The target was a DUF4143 domain-containing protein from the Terrabacteria group, and the sequence used may be a single domain of it. Its site, built mostly from helices and loops, mixed aromatic and aliphatic side chains with charged ones, notably arginines.

Target sequence: MTEGTECDNISKTLKNDQSEITRKTVSKYIGYLENAFLFYEAKRYDLKGKKYLANNSKYYLCDTSFRYAVNGTRNMDFGRVYENIVYLELRRRGYEVYVGKLYKKEVDFVAKKREAQIYIQVSDNISDEKTFEGEYSPLLAIRDAYPKMIIARTHHETYDYKGVQVVDICRWLRE

The starting design was an 80-residue helical minibinder: MDELIREIFRELIRDIDNSSPDDYDFFYRKYQEVTKEIKKKFKKLIEKGGNEEDIEAVKRFFIDFNALFAVFFFLLLDKS

Predicted starting complex, target first:
Amino acid sequence: MTEGTECDNISKTLKNDQSEITRKTVSKYIGYLENAFLFYEAKRYDLKGKKYLANNSKYYLCDTSFRYAVNGTRNMDFGRVYENIVYLELRRRGYEVYVGKLYKKEVDFVAKKREAQIYIQVSDNISDEKTFEGEYSPLLAIRDAYPKMIIARTHHETYDYKGVQVVDICRWLRE
Amino acid sequence: MDELIREIFRELIRDIDNSSPDDYDFFYRKYQEVTKEIKKKFKKLIEKGGNEEDIEAVKRFFIDFNALFAVFFFLLLDKS
């Protein structure tokens, strides 16, 4: 565990000032930094009521080092990895990112930027039969004209299916 | 600060075309080195009593930096 060791090293560096308050303050700020750089909170957005929800937030990793994420295992949940990568990229592009709630179903992301809004479903593989339907069905239930997108590892050019854009994740990340 | 992030993004995308998944450990070590330097600068800023704007700018840069490298590593590993 490097975090405890790093905190001790900072404390030793600051002992020249002989201040217990300074040491406590530094430890507090390092904790804030590490929390802010470990997790992002994505609040839920109720699509029916059009309101933000304070409960049941979803959390995404700030640092998605694949070697750390799969330490000790060879099996990666690529769906979760893809979802986390898309979250981080949406934030980097300047979107506010929420998890959409649609009654009993979830829309992976509701991304908002100024007056723009987009609904996004993320999957690793949609060539399988019912997986594709599971991704686009919640998007079609959203009764507005904002763009709707599925981001997945398709190995194909962007195409449209029933008004939903289907975009290859690697192509999308390069844009 | 935003301009630096854009320059890093362009260079990382170019490096993808000239790299392979075997280069993962090399790039991860470079990422760790830069992360360590950013953390050092953040600690120094707090020790000097840096203002809230400078502290927030460092936080934002580090968040964007991590996102760029997460994208880079994802694309690098996907090449195989």

Nothing was measured experimentally; all structures and binding effects were predicted by computation.

Round 1 made the change A67->Y in binder helix 3, where the alanine lay against target L88 and R92. It was computed to be unfavorable relative to the starting design. The variant could not be placed reliably on the target, perhaps because the ring needed more room than a methyl group.

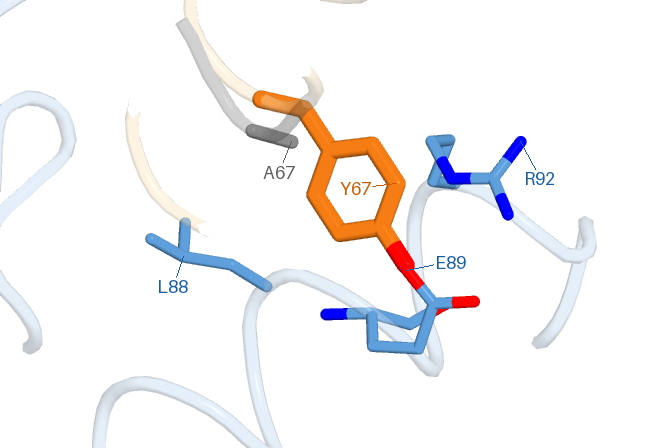
A67->Y laid onto the earlier pose, with the old side chain gray, the new one orange, and target L88, E89 and R92 blue. Only one of the repeated predictions is pictured each time, with dashes for its possible hydrogen bonds; a bond that most other predictions lack is treated as absent in the text.

Round 2 combined D25->Q, A67->E and L77->V. Binder D25 had formed a salt bridge with target R67, while A67 met target L88 and R92, and L77 met target F66. The computed effect was unfavorable, so the starting design stayed. No dependable pose emerged; losing the salt bridge or placing a charge beside leucine could each have contributed.

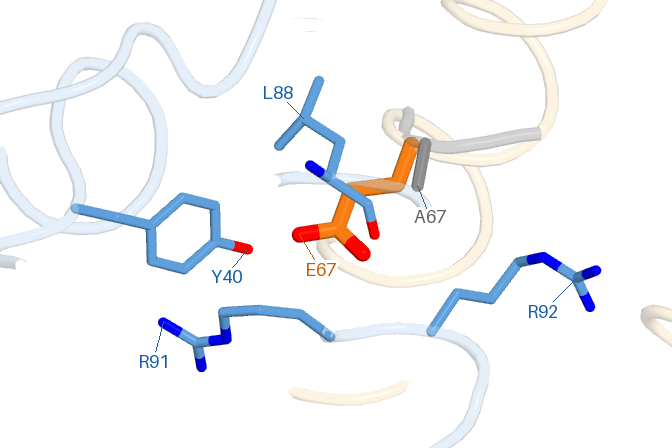
A67->E superimposed on the earlier pose, with target Y40, L88, R91 and R92.

In round 3, Y28->F removed the hydroxyl from a helix 2 tyrosine that grazed target S65. This was computed to be unfavorable. The binder's placement became uncertain, leaving a polar role for the hydroxyl plausible but unconfirmed.

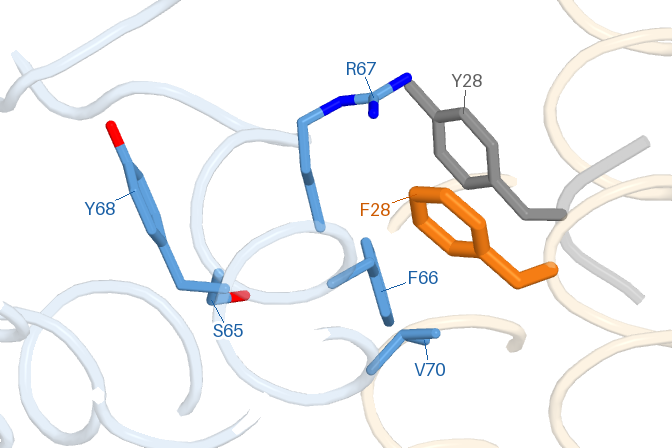
Y28->F with target S65, F66, R67, Y68 and V70.

Round 4 introduced I63->L in helix 3, where isoleucine rested on target Y40. Computed to be strongly favorable, it gave the best design so far. Leucine kept that contact and reached target R91. The pose shifted, so that binder Y28 hydrogen-bonded to target D63, binder Y31 leaned on the same aspartate, and binder R60 bonded to the backbone of target R92. Moving the side-chain branch outward probably let the helices settle more closely.

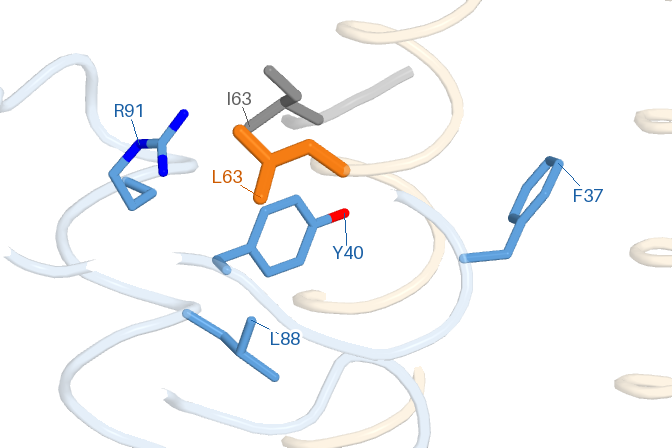
I63->L with target F37, Y40, L88 and R91.

Round 5 built on that design with I16->P, at a helix 1 residue that brushed target R174. The change was computed to be unfavorable. Proline made no lasting contact, and binder Y28 lost its hold on target D63 and S65 as the pose moved. Lacking a backbone amide hydrogen, proline may have disturbed the helix.

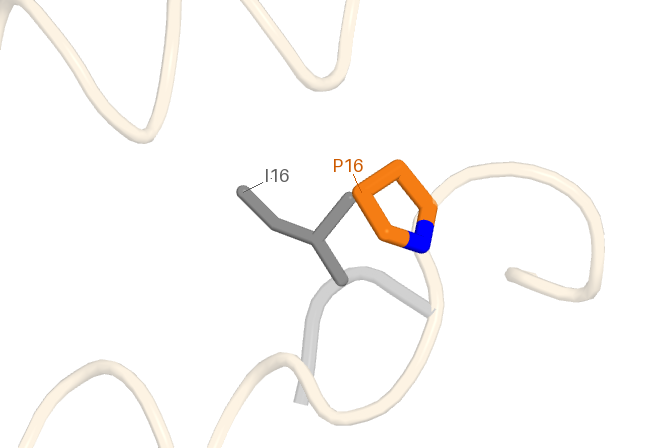
I16->P, with the old binder laid onto the new pose.

Y24->E, in round 6, replaced a helix 2 tyrosine in light contact with target S65 and F66. Its computed effect was strongly unfavorable. Glutamate found no steady partner, and the shifted binder lost links from its Y28 to target D63 and S65 and from its R60 to target R91. The tyrosine may have helped orient the binder.

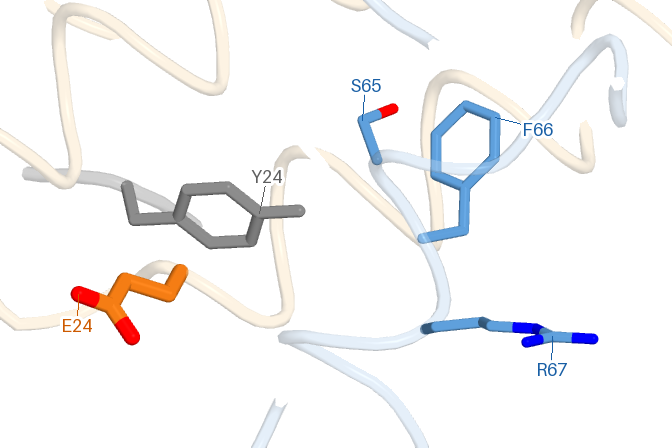
Y24->E with target S65, F66 and R67.

Round 7 joined F9->Y, F62->V and A70->T. Binder F9 had rested on target R174 and F62 on target F37, while A70 skimmed target T64, I85 and L88. The set was computed to be roughly neutral and was not kept. The new tyrosine lost contact, valine met target A36 and F37, and threonine met target F66, I85 and L88. Helix 2 also exchanged partners, so gains and losses may have cancelled.

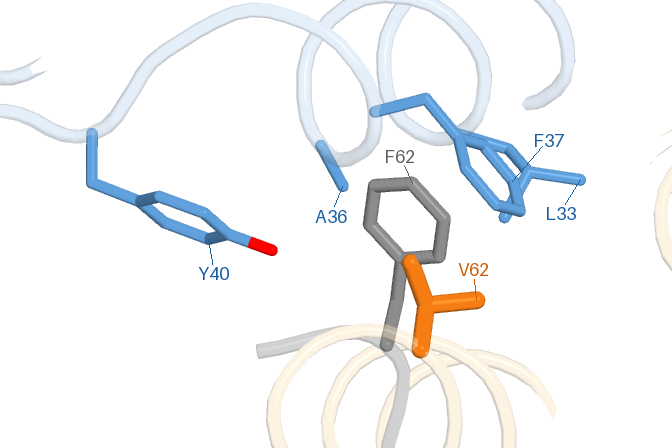
F62->V with target L33, A36, F37 and Y40.

Round 8 applied Y31->N, F42->M and R60->Q. The old residues had respectively touched target D63, touched target L33, and hydrogen-bonded to the backbone of target R91 and R92. Together the changes were computed to be highly unfavorable. Asparagine disengaged, methionine moved to target F37, and glutamine only just reached target R91. The lost backbone bonds were a plausible cause, although no change was tested alone.

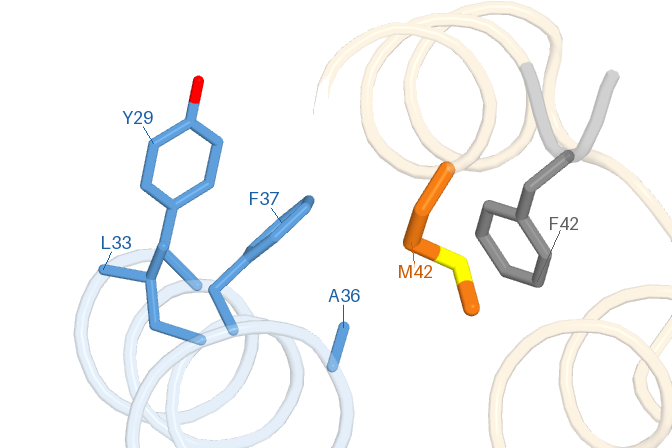
F42->M with target Y29, L33, A36 and F37.

In round 9, Y24->W enlarged the ring that grazed target S65 and F66. The result was computed to be unfavorable. Tryptophan held no stable contact, and binder Y28 and Y31 both left target D63 in the altered pose. An aromatic ring alone was apparently no substitute for tyrosine.

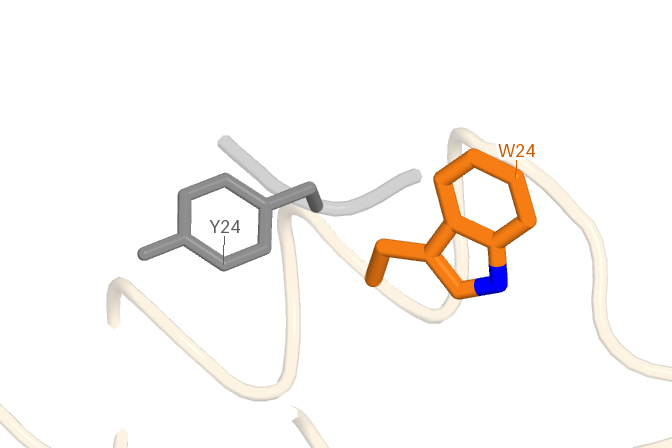
Y24->W, with the old binder superimposed on the new pose.

Round 10 tested L68->E in helix 3, where leucine lay along target R92. It was computed to be strongly unfavorable. Glutamate formed no salt bridge or other steady contact, and binder D64 also parted from that arginine. The position probably suited nonpolar packing against the arginine's hydrocarbon stem more than an opposite charge.

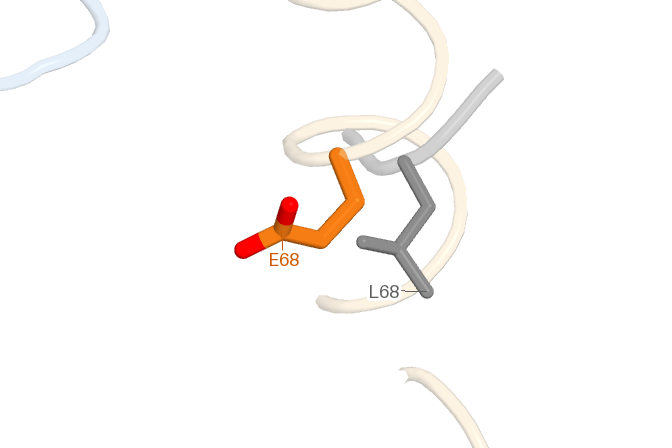
L68->E, with the old binder laid onto the new pose.

Round 11 made L75->M, at a helix 3 leucine touching target C170 and R174. The computed outcome was unfavorable. Methionine touched target L173 and R174, and binder D78 also lost its packing with target C170. The longer, more flexible chain may have fitted this patch less well.

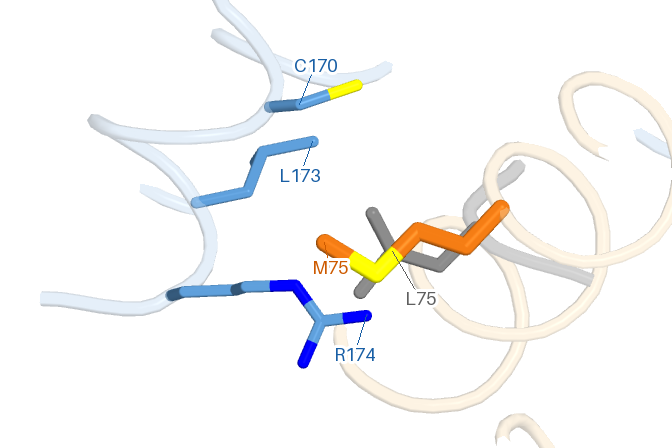
L75->M with target C170, L173 and R174.

Round 12 brought together Y28->M, E47->G and L68->A. The tyrosine had hydrogen-bonded to target D63 and touched target S65, the glutamate had brushed target V26, and the leucine had met target R92. This combination was computed to be very unfavorable. Methionine turned to target F66, while glycine and alanine made no steady contact. The result fitted a need for leucine at binder position 68, but the lost tyrosine or a helix-loosening glycine could also have mattered.

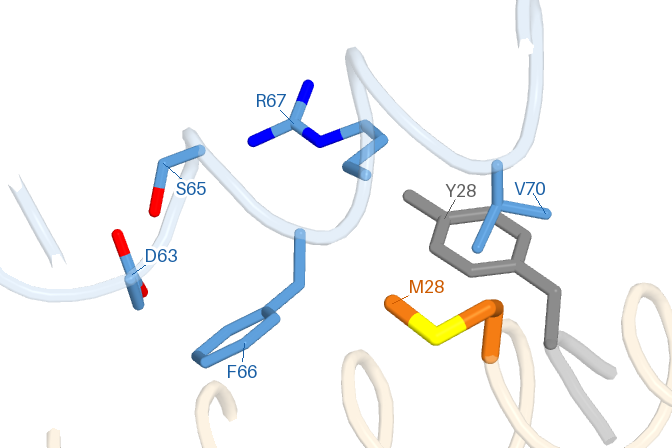
Y28->M with target D63, S65, F66, R67 and V70.

In round 13, Y31->K replaced a helix 2 ring lying on target D63. The computed effect was about neutral, and tyrosine was retained. Lysine formed a salt bridge with that aspartate while binder Y28 lost its hydrogen bond to it, suggesting an even trade.

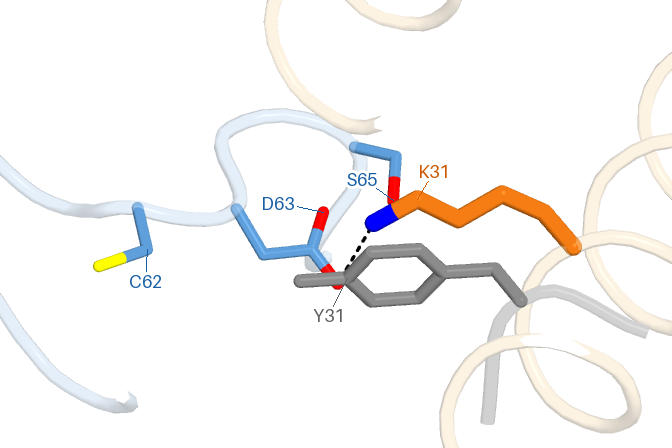
Y31->K with target C62, D63 and S65.

Round 14 tried Y24->K at the tyrosine bordering target S65 and F66. This change was computed to be unfavorable. Lysine only skimmed target A69 and V70, and binder Y28 slipped off target S65. Since acidic, basic and larger aromatic replacements all fared worse, tyrosine's particular shape probably mattered, though its sparse contacts did not show why.

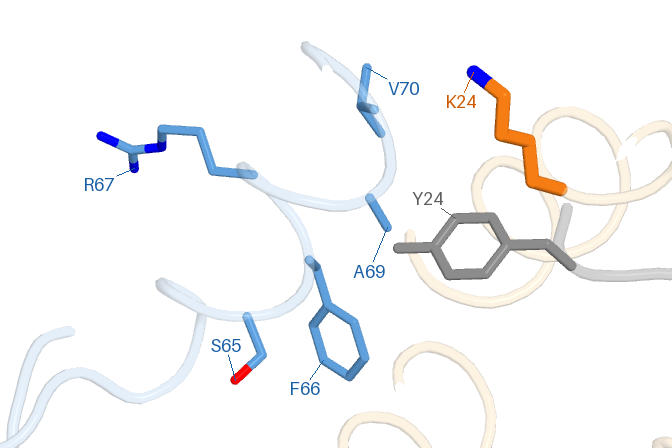
Y24->K with target S65, F66, R67, A69 and V70.

Round 15 combined F9->R, F62->N and F74->L. The first phenylalanine had touched target R174, the second target F37, and the third target Y82, I85, I169 and L173. The set was computed to be favorable and joined I63->L in the best design so far. Arginine hydrogen-bonded to the backbone of target L173, R174 and E175, despite approaching the like charge of target R92. Asparagine stayed on target F37, and leucine on target Y82 and I85. The backbone bonds may have driven the gain, but no variant isolated them.

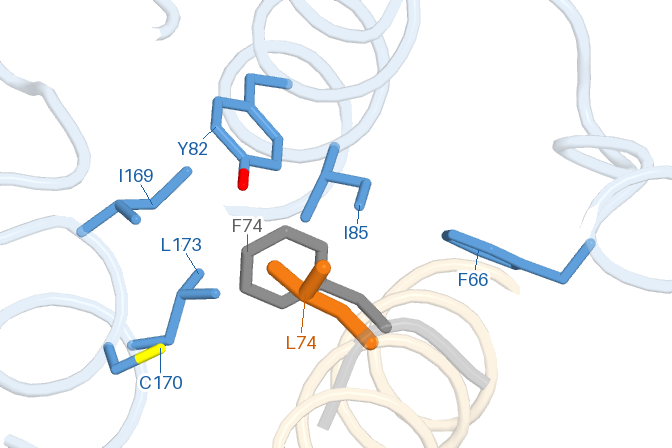
F74->L with target F66, Y82, I85, I169, C170 and L173.

Round 16 made N66->Y, F73->V and L77->F in helix 3. The asparagine had touched target C62, whereas the other two had no steady contact at this stage. The changes were computed to be strongly unfavorable. Tyrosine remained on target C62, valine met target F66, and phenylalanine met target V70 and N71. Binder Y31 and L75, however, lost target D63 and R174, respectively. Added bulk may have strained the fit, but the contacts did not explain so large a penalty.

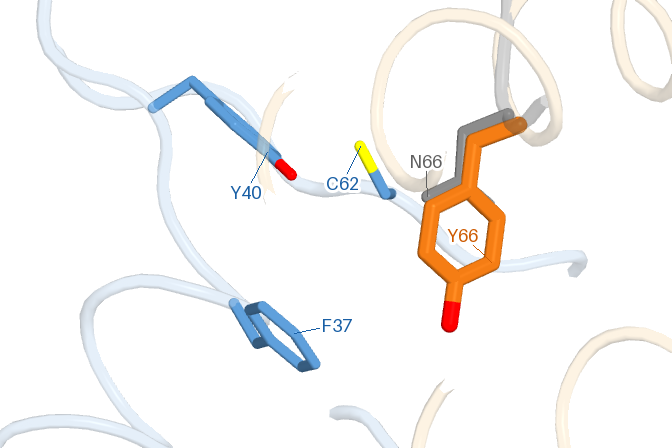
N66->Y with target F37, Y40 and C62.

Round 17 introduced L63->D, D64->E and A67->K. The leucine had rested on target Y40 and R91, the aspartate on target R92, and the alanine on target L88 and R92. The computed result was highly unfavorable. No reliable pose was found; charges probably suited the two formerly nonpolar positions poorly.

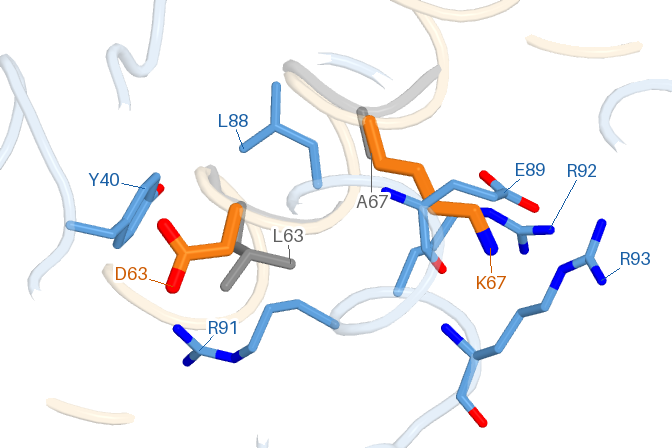
A67->K and L63->D laid onto the earlier pose, with target Y40, L88, E89, R91, R92 and R93.

In round 18, A70->N lengthened a helix 3 side chain that only just reached target T64, I85 and L88. It was computed to be favorable and was kept. Asparagine hydrogen-bonded to the backbone of target C62 and T64 and to the side chain of that threonine, while resting on target L88. Its small amide likely filled spare room and satisfied polar groups in the target loop.

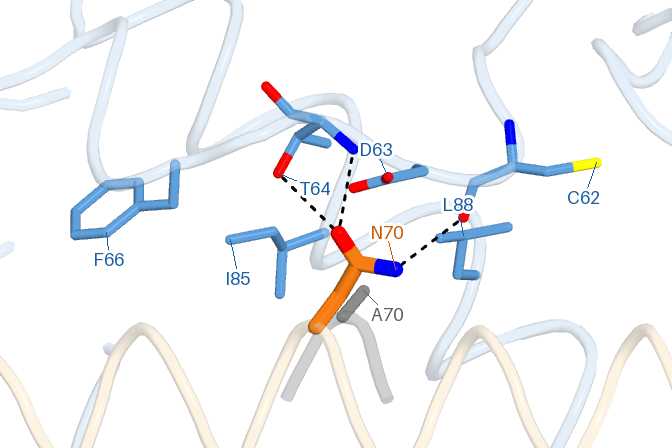
A70->N with target C62, D63, T64, F66, I85 and L88.

The best design overall carried F9->R, F62->N, I63->L, A70->N and F74->L. It was computed to be far more favorable than the start, with a confidently predicted interface.

Final sequence: MDELIREIRRELIRDIDNSSPDDYDFFYRKYQEVTKEIKKKFKKLIEKGGNEEDIEAVKRFNLDFNALFNVFFLLLLDKS

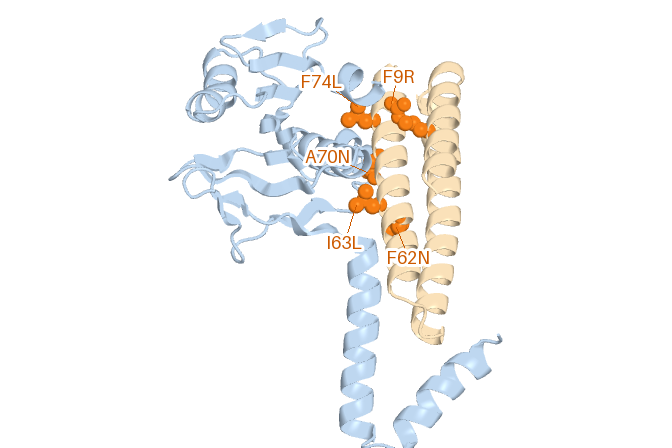
The final complex, with the target pale blue, the binder pale orange, and side chains that differ from the start as orange spheres.

The predictions favored a binder whose helix 3 carried the interface. They preferred leucine at binder position 63 against target Y40 and R91, a small alanine at 67 against target L88 and R92, leucine at 68 along target R92, and leucine at 75 by target C170. Hydrogen bonds to the target backbone complemented this packing, most clearly from binder N70 and probably from binder R9 and R60, which were changed only in combinations. On helix 2, tyrosines were preferred at binder positions 24 and 28, beside target D63 to R67, whereas position 31 accepted tyrosine or lysine. The predictions disfavored bulk at binder position 67, proline at 16, and charges in place of the nonpolar residues facing target L88, R91 and R92, even where an acid might have been expected to pair with arginine.